Biochemist: Which surface of the target, S-adenosylmethionine decarboxylase, does this 63-residue minibinder cover?

The target sequence is: MGVVAIKQIEPAQEVWGIASSIDIYDCDPDKIRDADYIKNFVRDLCDLIDMKRFGETQVVHFGEDEKVAGFSMVQLIETSLISAHFANMTNTTYLDVFSCKPYDPEVVKNFAAGYFGGSTTNINVTYRK

The starting binder is: NNAGRKEALREPAEQLIEKAQEAAREGDPEAFEYYKRSLKTAAEKLGDPEFLKSEDYRKVINQ

Modelled complex:
Amino acid sequence: MGVVAIKQIEPAQEVWGIASSIDIYDCDPDKIRDADYIKNFVRDLCDLIDMKRFGETQVVHFGEDEKVAGFSMVQLIETSLISAHFANMTNTTYLDVFSCKPYDPEVVKNFAAGYFGGSTTNINVTYRK
Amino acid sequence: NNAGRKEALREPAEQLIEKAQEAAREGDPEAFEYYKRSLKTAAEKLGDPEFLKSEDYRKVINQ
């Protein structure tokens, strides 16, 4: 099955949406600590994969536990949501993209990795029914 | 910075050319139009006039 899911075979009735969990290691520490840069990433990603944002991108820094401290981001989109956590200690981005509108998870992974300057990635794609 | 942010679009734009070309070779016009649209967006955000003039880009856009 193509990750884009553009083909109109019976999968549309058996697959409600695509959820991608993307880990990006060794990110540029200045980029993942810059709230405005994160907001720009969300805008550019949504433009790239043709997802309409609903409301403002929320970017909040949590710092009480240094082991997991960093920015968290949520963005509602009309076809579901995008979220991420940017871990300061390891310079790792944990990105989740969930949408019932089809998109190509590999395109998202490569875009996000380049945007945050990550060197290696991990991706897990779930087709939700 | 803005230059670094724009440059992050180069590899995605190149990937989208490859995906659009593959969709065309497989006879999948719906996938082709999907990747072509995303390619236009990435290329505009990249803002490199030489990329817009490139043969690989023009072949996809003008198909």

Structural biologist: A mostly helical one. The binder's first helix lies along the target's V107, F111 and Y115, while its second meets the target's L48 and the acidic D44, D47, D50 and D104. All structures and outcomes here are computed predictions, with nothing measured at the bench.

Biochemist: The first round swaps the binder's P to I at position 12, K to D at position 19 and K to Q at position 45. Better, worse or a tie?

Structural biologist: Predicted to be far worse, with no reliable placement on the target. Binder P12 rested on target F111, K19 formed a salt bridge with target D104, and K45 paired with target D44 and D47. Reversing one charge and removing another probably suits this acidic surface poorly, though the three effects can't be separated.

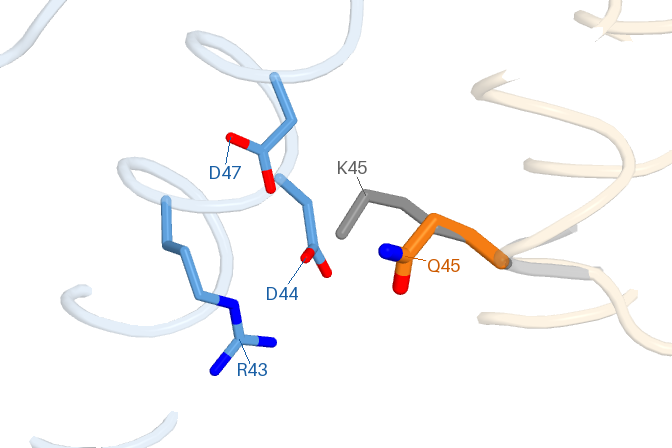
K to Q at position 45, overlaid on the earlier pose, with the old side chain gray, the new orange, and target R43, D44 and D47 blue. Each close-up shows one of several predicted models, with close polar atoms joined by dashes; the text follows the consensus of the predictions, so the two can differ.

Biochemist: What would you expect from E to S at position 30, Y to F at position 35 and S to E at position 38?

Structural biologist: Much weaker predicted binding, and an uncertain pose. Binder E30 touched target I6, while Y35 and S38 hydrogen-bonded to the target's D104 and L48 backbone, respectively. Both of those hydroxyls disappear, and a glutamate arrives near target acids; either could hurt.

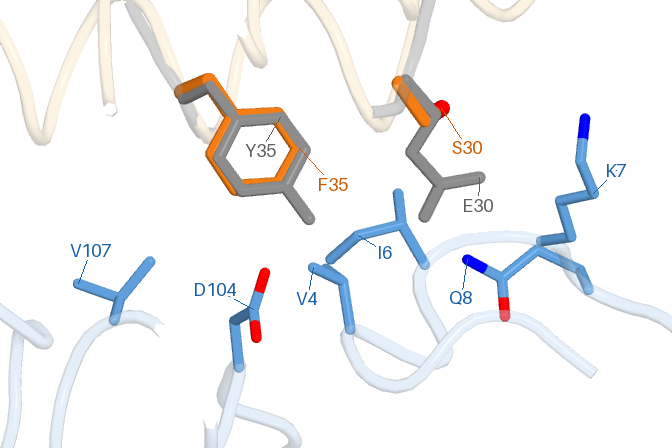
Y to F at position 35 and E to S at position 30, overlaid on the earlier pose, with target V4, I6 and D104.

Biochemist: Tell me whether L to F at position 9 affects binding.

Structural biologist: It seems to: predicted binding improves greatly. The leucine touched only target F111, whereas phenylalanine also reaches target D44, which binder K45 stops resting against. The larger, flat ring plausibly fills the space beside F111 better. This becomes the current lead.

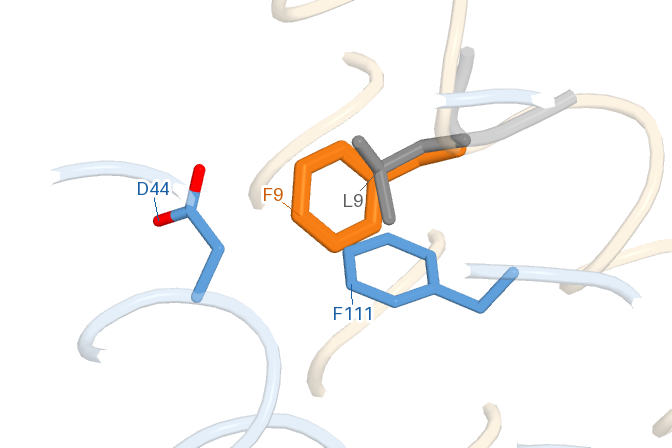
L to F at position 9, with target D44 and F111.

Biochemist: Tighter or looser after A to D at position 8?

Structural biologist: Much looser, by prediction. Alanine sat against target Y115. Aspartate keeps that contact and adds a hydrogen bond to target Y37, but stripping water from a carboxylate beside an aromatic ring probably costs more than the bond repays.

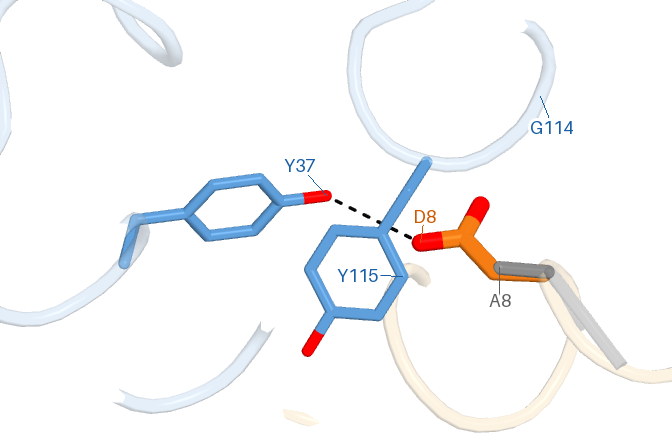
A to D at position 8, with target Y37, G114 and Y115.

Biochemist: Suppose the current lead acquires Q to E at position 15, S to V at position 38 and K to E at position 59. Which way does binding move?

Structural biologist: Sharply downward in the prediction, with no trustworthy pose. Binder Q15 touched target V107 and hydrogen-bonded to N110, while binder K59 had no steady partner. Valine can't make serine's bond to the target's L48 backbone, and the extra negative charge may also count against it.

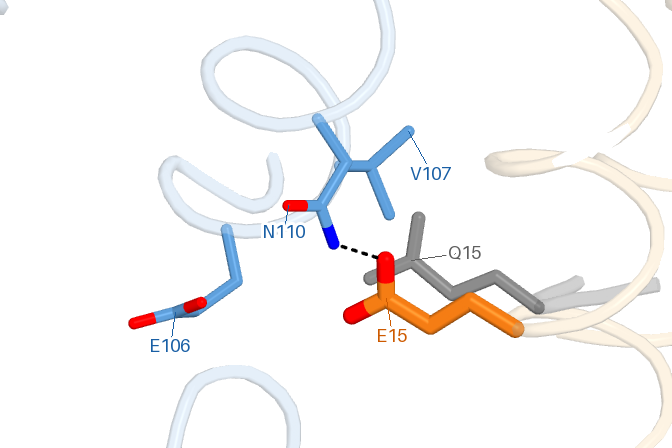
Q to E at position 15, with target E106, V107 and N110.

Biochemist: Does the binder attach better with only Q to E at position 15?

Structural biologist: No, it is predicted to attach about as before, so the current lead stays. Glutamate still touches target V107 and bonds to N110, although it sits near the target's like-charged E106 and binder K19 eases off target D104. This swap alone therefore doesn't explain the previous round.

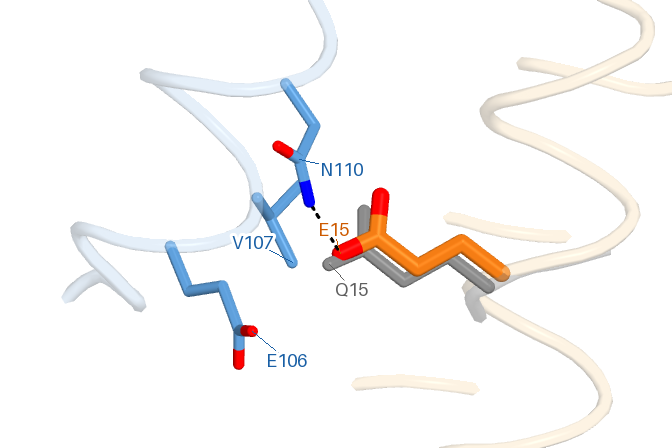
Q to E at position 15, with target E106, V107 and N110.

Biochemist: How would you tag R to F at position 5: better, worse or tie?

Structural biologist: Far worse, as modelled. Both side chains lie against target Y37, N40 and Y115, and the swap even removes a positive charge near target R43, so the contacts don't explain it. Attraction to target D44, the arginine's salt-bridge partner in the starting design, may matter.

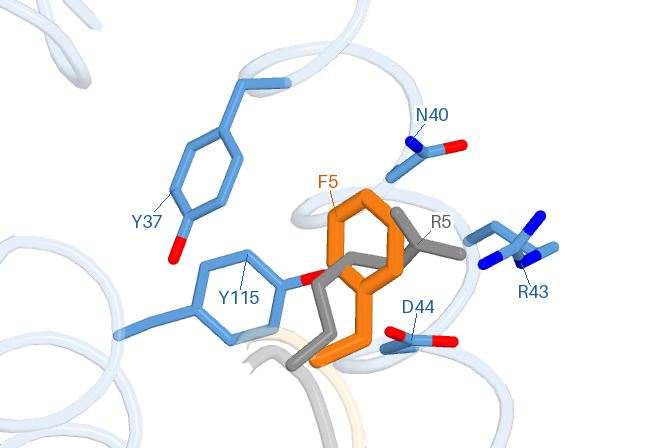
R to F at position 5, with target Y37, N40, R43, D44 and Y115.

Biochemist: What should Y to L at position 35, S to I at position 38 and K to R at position 45 do to binding, if anything?

Structural biologist: The prediction is that they weaken it greatly. The old residues held the target's D104, L48 backbone, D44 and D47 through polar bonds. Now the binder shifts: L35 meets target F54, I38 meets target E78, and R45 meets target L81 and F98. Those polar bonds may together have kept the second helix in register.

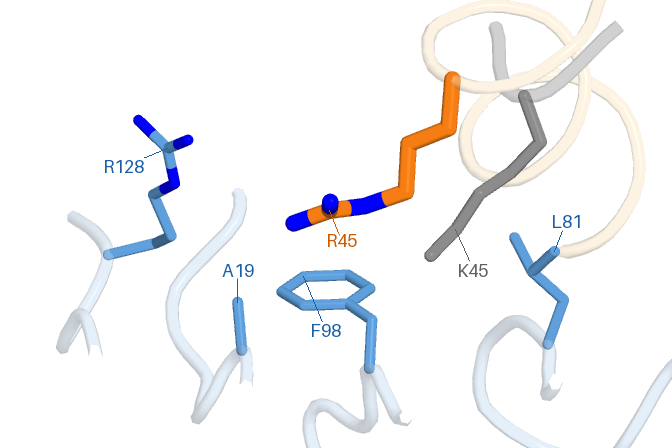
K to R at position 45, with the old binder overlaid on the new pose beside target L81, F98 and R128.

Biochemist: Do L to V at position 16, D to F at position 28 and S to I at position 38 affect binding?

Structural biologist: They don't appear to in the prediction, and none is kept. The shorter valine only grazes target V107, and isoleucine trades the backbone hydrogen bond for nonpolar contact with target L48. Binder position 28, previously without a steady partner, now touches target K7, as does binder E26 through a salt bridge. Gains and losses may cancel, and the serine is evidently replaceable in this company.

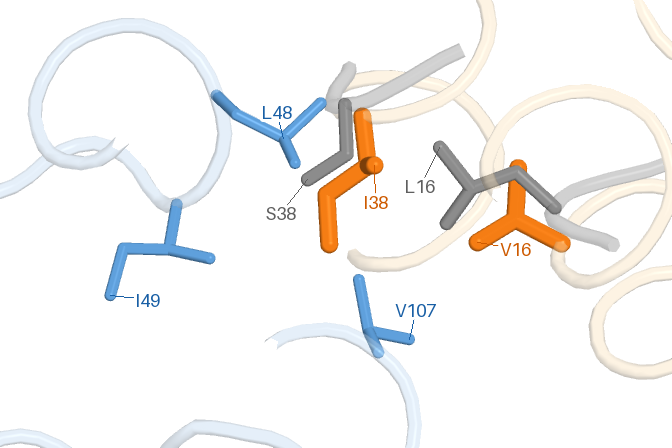
S to I at position 38 and L to V at position 16, with target L48, I49 and V107.

Biochemist: Is binding tighter or looser with T to S at position 41?

Structural biologist: Predicted to be far looser. Threonine pressed against target D47; serine just brushes D47 and L48, and binder K45 also loses its close fit against D47. The hydroxyl remains, so the missing methyl group seems responsible.

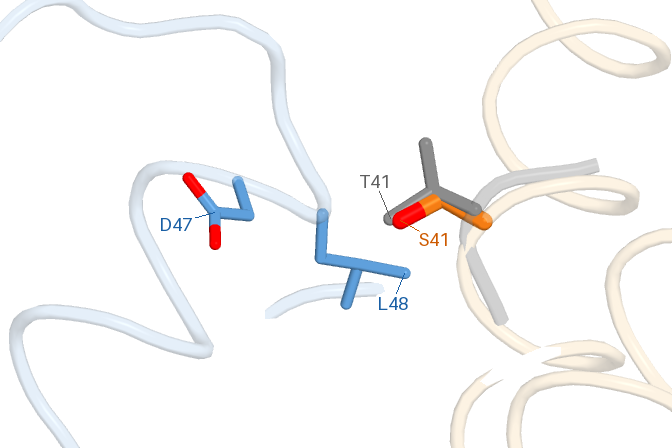
T to S at position 41, with target D47 and L48.

Biochemist: If the current lead takes F to W at position 9, where does binding go?

Structural biologist: Downward, the prediction says. Tryptophan keeps the contacts with target D44 and F111 and adds L48, but binder Q15 loses its bond to target N110, and K19 fits less closely on target D104. The bulkier ring may nudge the first helix out of place.

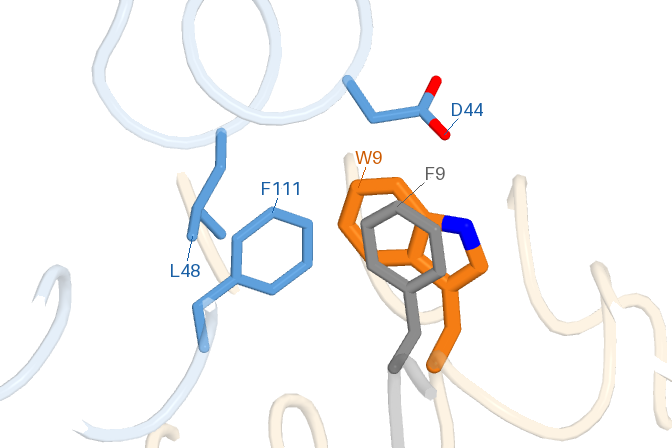
F to W at position 9, with target D44, L48 and F111.

Biochemist: Does it attach better after F to V at position 9?

Structural biologist: No, it is modelled as attaching far less well. Valine touches target F111 but falls short of D44, and binder Q15 leaves target V107. New contacts on the second helix don't compensate. Valine and leucine look too small here, and tryptophan too large.

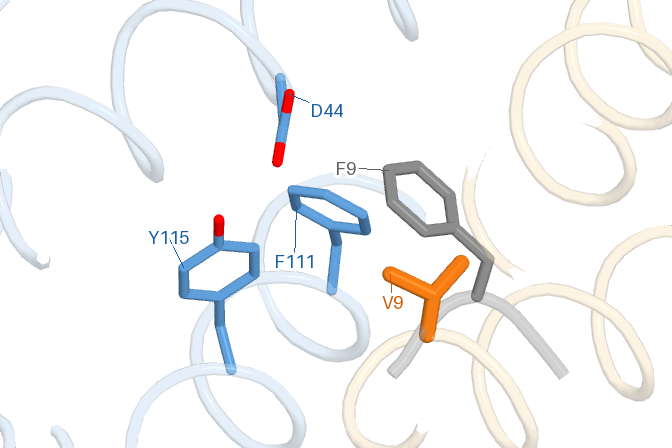
F to V at position 9, with target D44, F111 and Y115.

Biochemist: Better, worse or tie for R to Y at position 5, R to K at position 37 and K to Q at position 45?

Structural biologist: Far worse by prediction, without a dependable pose. Binder R5 lay against target Y37, N40 and Y115, R37 paired with target D50, and K45 with target D44 and D47. Losing two positive charges is a plausible cause, though no swap is isolated.

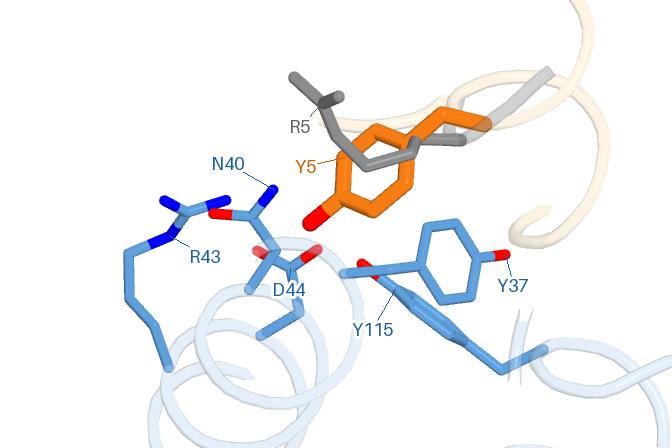
R to Y at position 5, overlaid on the earlier pose, with target Y37, N40, D44 and Y115.

Biochemist: What do you expect P to F at position 12 to do?

Structural biologist: Weaken predicted binding severely, leaving no convincing placement. Proline was tucked against target F111, and there is probably too little room there for a large ring.

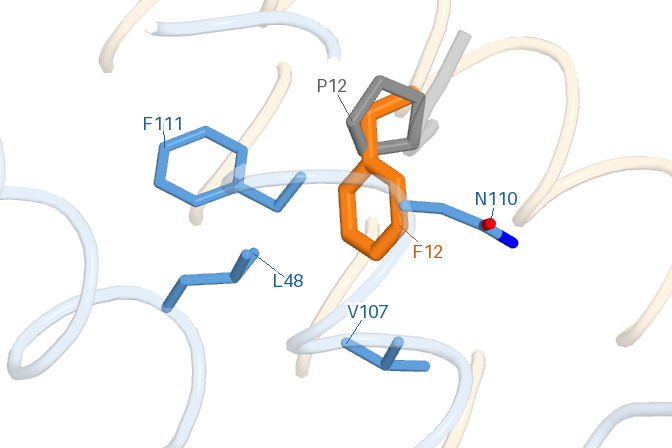
P to F at position 12, with target L48, V107, N110 and F111.

Biochemist: Tell me whether binding changes with N to S at position 2, P to A at position 12 and Q to E at position 15.

Structural biologist: It seems to: predicted binding improves, and all three enter the current lead. Binder position 2 has no steady contact either way, and E15 keeps the bond to target N110. Alanine touches target F111 more lightly than proline did, while binder A8 newly reaches target F111 and G114. Since the glutamate alone tied, I suspect alanine lets a more regular helix settle closer, but that swap isn't tested by itself.

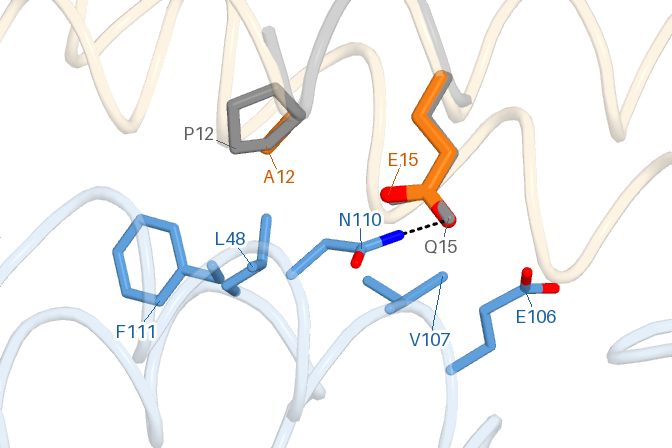
Q to E at position 15 and P to A at position 12, with target L48, E106, N110 and F111.

Biochemist: Tighter or looser after L to F at position 16, E to Y at position 30 and Y to F at position 35?

Structural biologist: Much looser, as computed. Binder F16 keeps target V107 and adds L48, while position 30 stays unengaged. Binder F35 still touches target V3 and D104 but loses the hydrogen bond, and binder S38 loses its bond to the target's L48 backbone. The missing hydroxyl or crowding from F16 could be responsible.

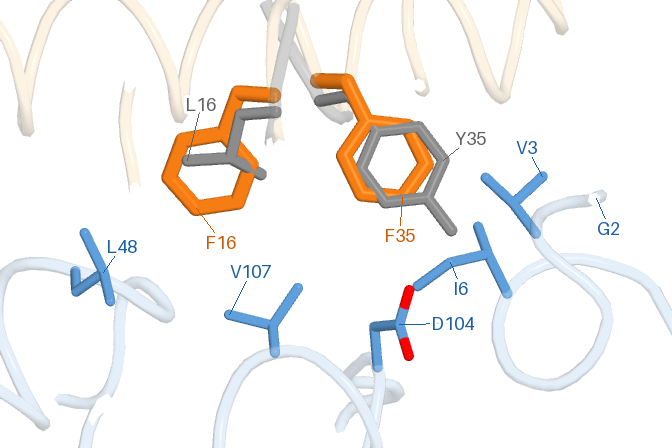
Y to F at position 35 and L to F at position 16, with target V3, L48, D104 and V107.

Biochemist: Which design comes out best overall?

Structural biologist: The one with N to S at position 2, L to F at position 9, P to A at position 12 and Q to E at position 15. It is predicted to bind far better than the start, with a confidently modelled interface.

Its sequence is: NSAGRKEAFREAAEELIEKAQEAAREGDPEAFEYYKRSLKTAAEKLGDPEFLKSEDYRKVINQ

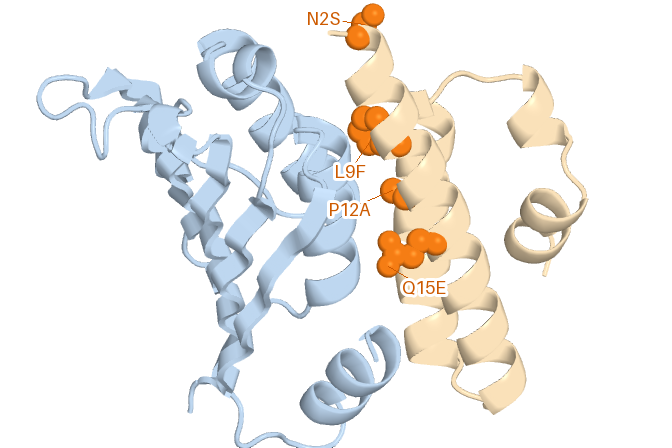
The final complex, with the target pale blue, the binder pale orange and side chains that differ from the start as orange spheres.

Biochemist: So what does this target want from a binder?

Structural biologist: On the binder's first helix, the predictions favor phenylalanine at 9 against target F111, flanked by small, uncharged residues at 8 and 12. Glutamine or glutamate at 15 can bond to target N110, and leucine at 16 covers target V107. On the second helix, they favor threonine at 41 against target D47 and, less certainly, tyrosine at 35 bonding to target D104. Serine at 38 suits the target's L48 backbone, though isoleucine is tolerated in one combination.

They also favor keeping the binder's positive R5, K19, R37 and K45 opposite the target's acids, although only position 5 is tested alone. They argue against aromatics at 5, aspartate at 8, bulk at 12, a smaller or larger residue at 9, and trimming the methyl at 41.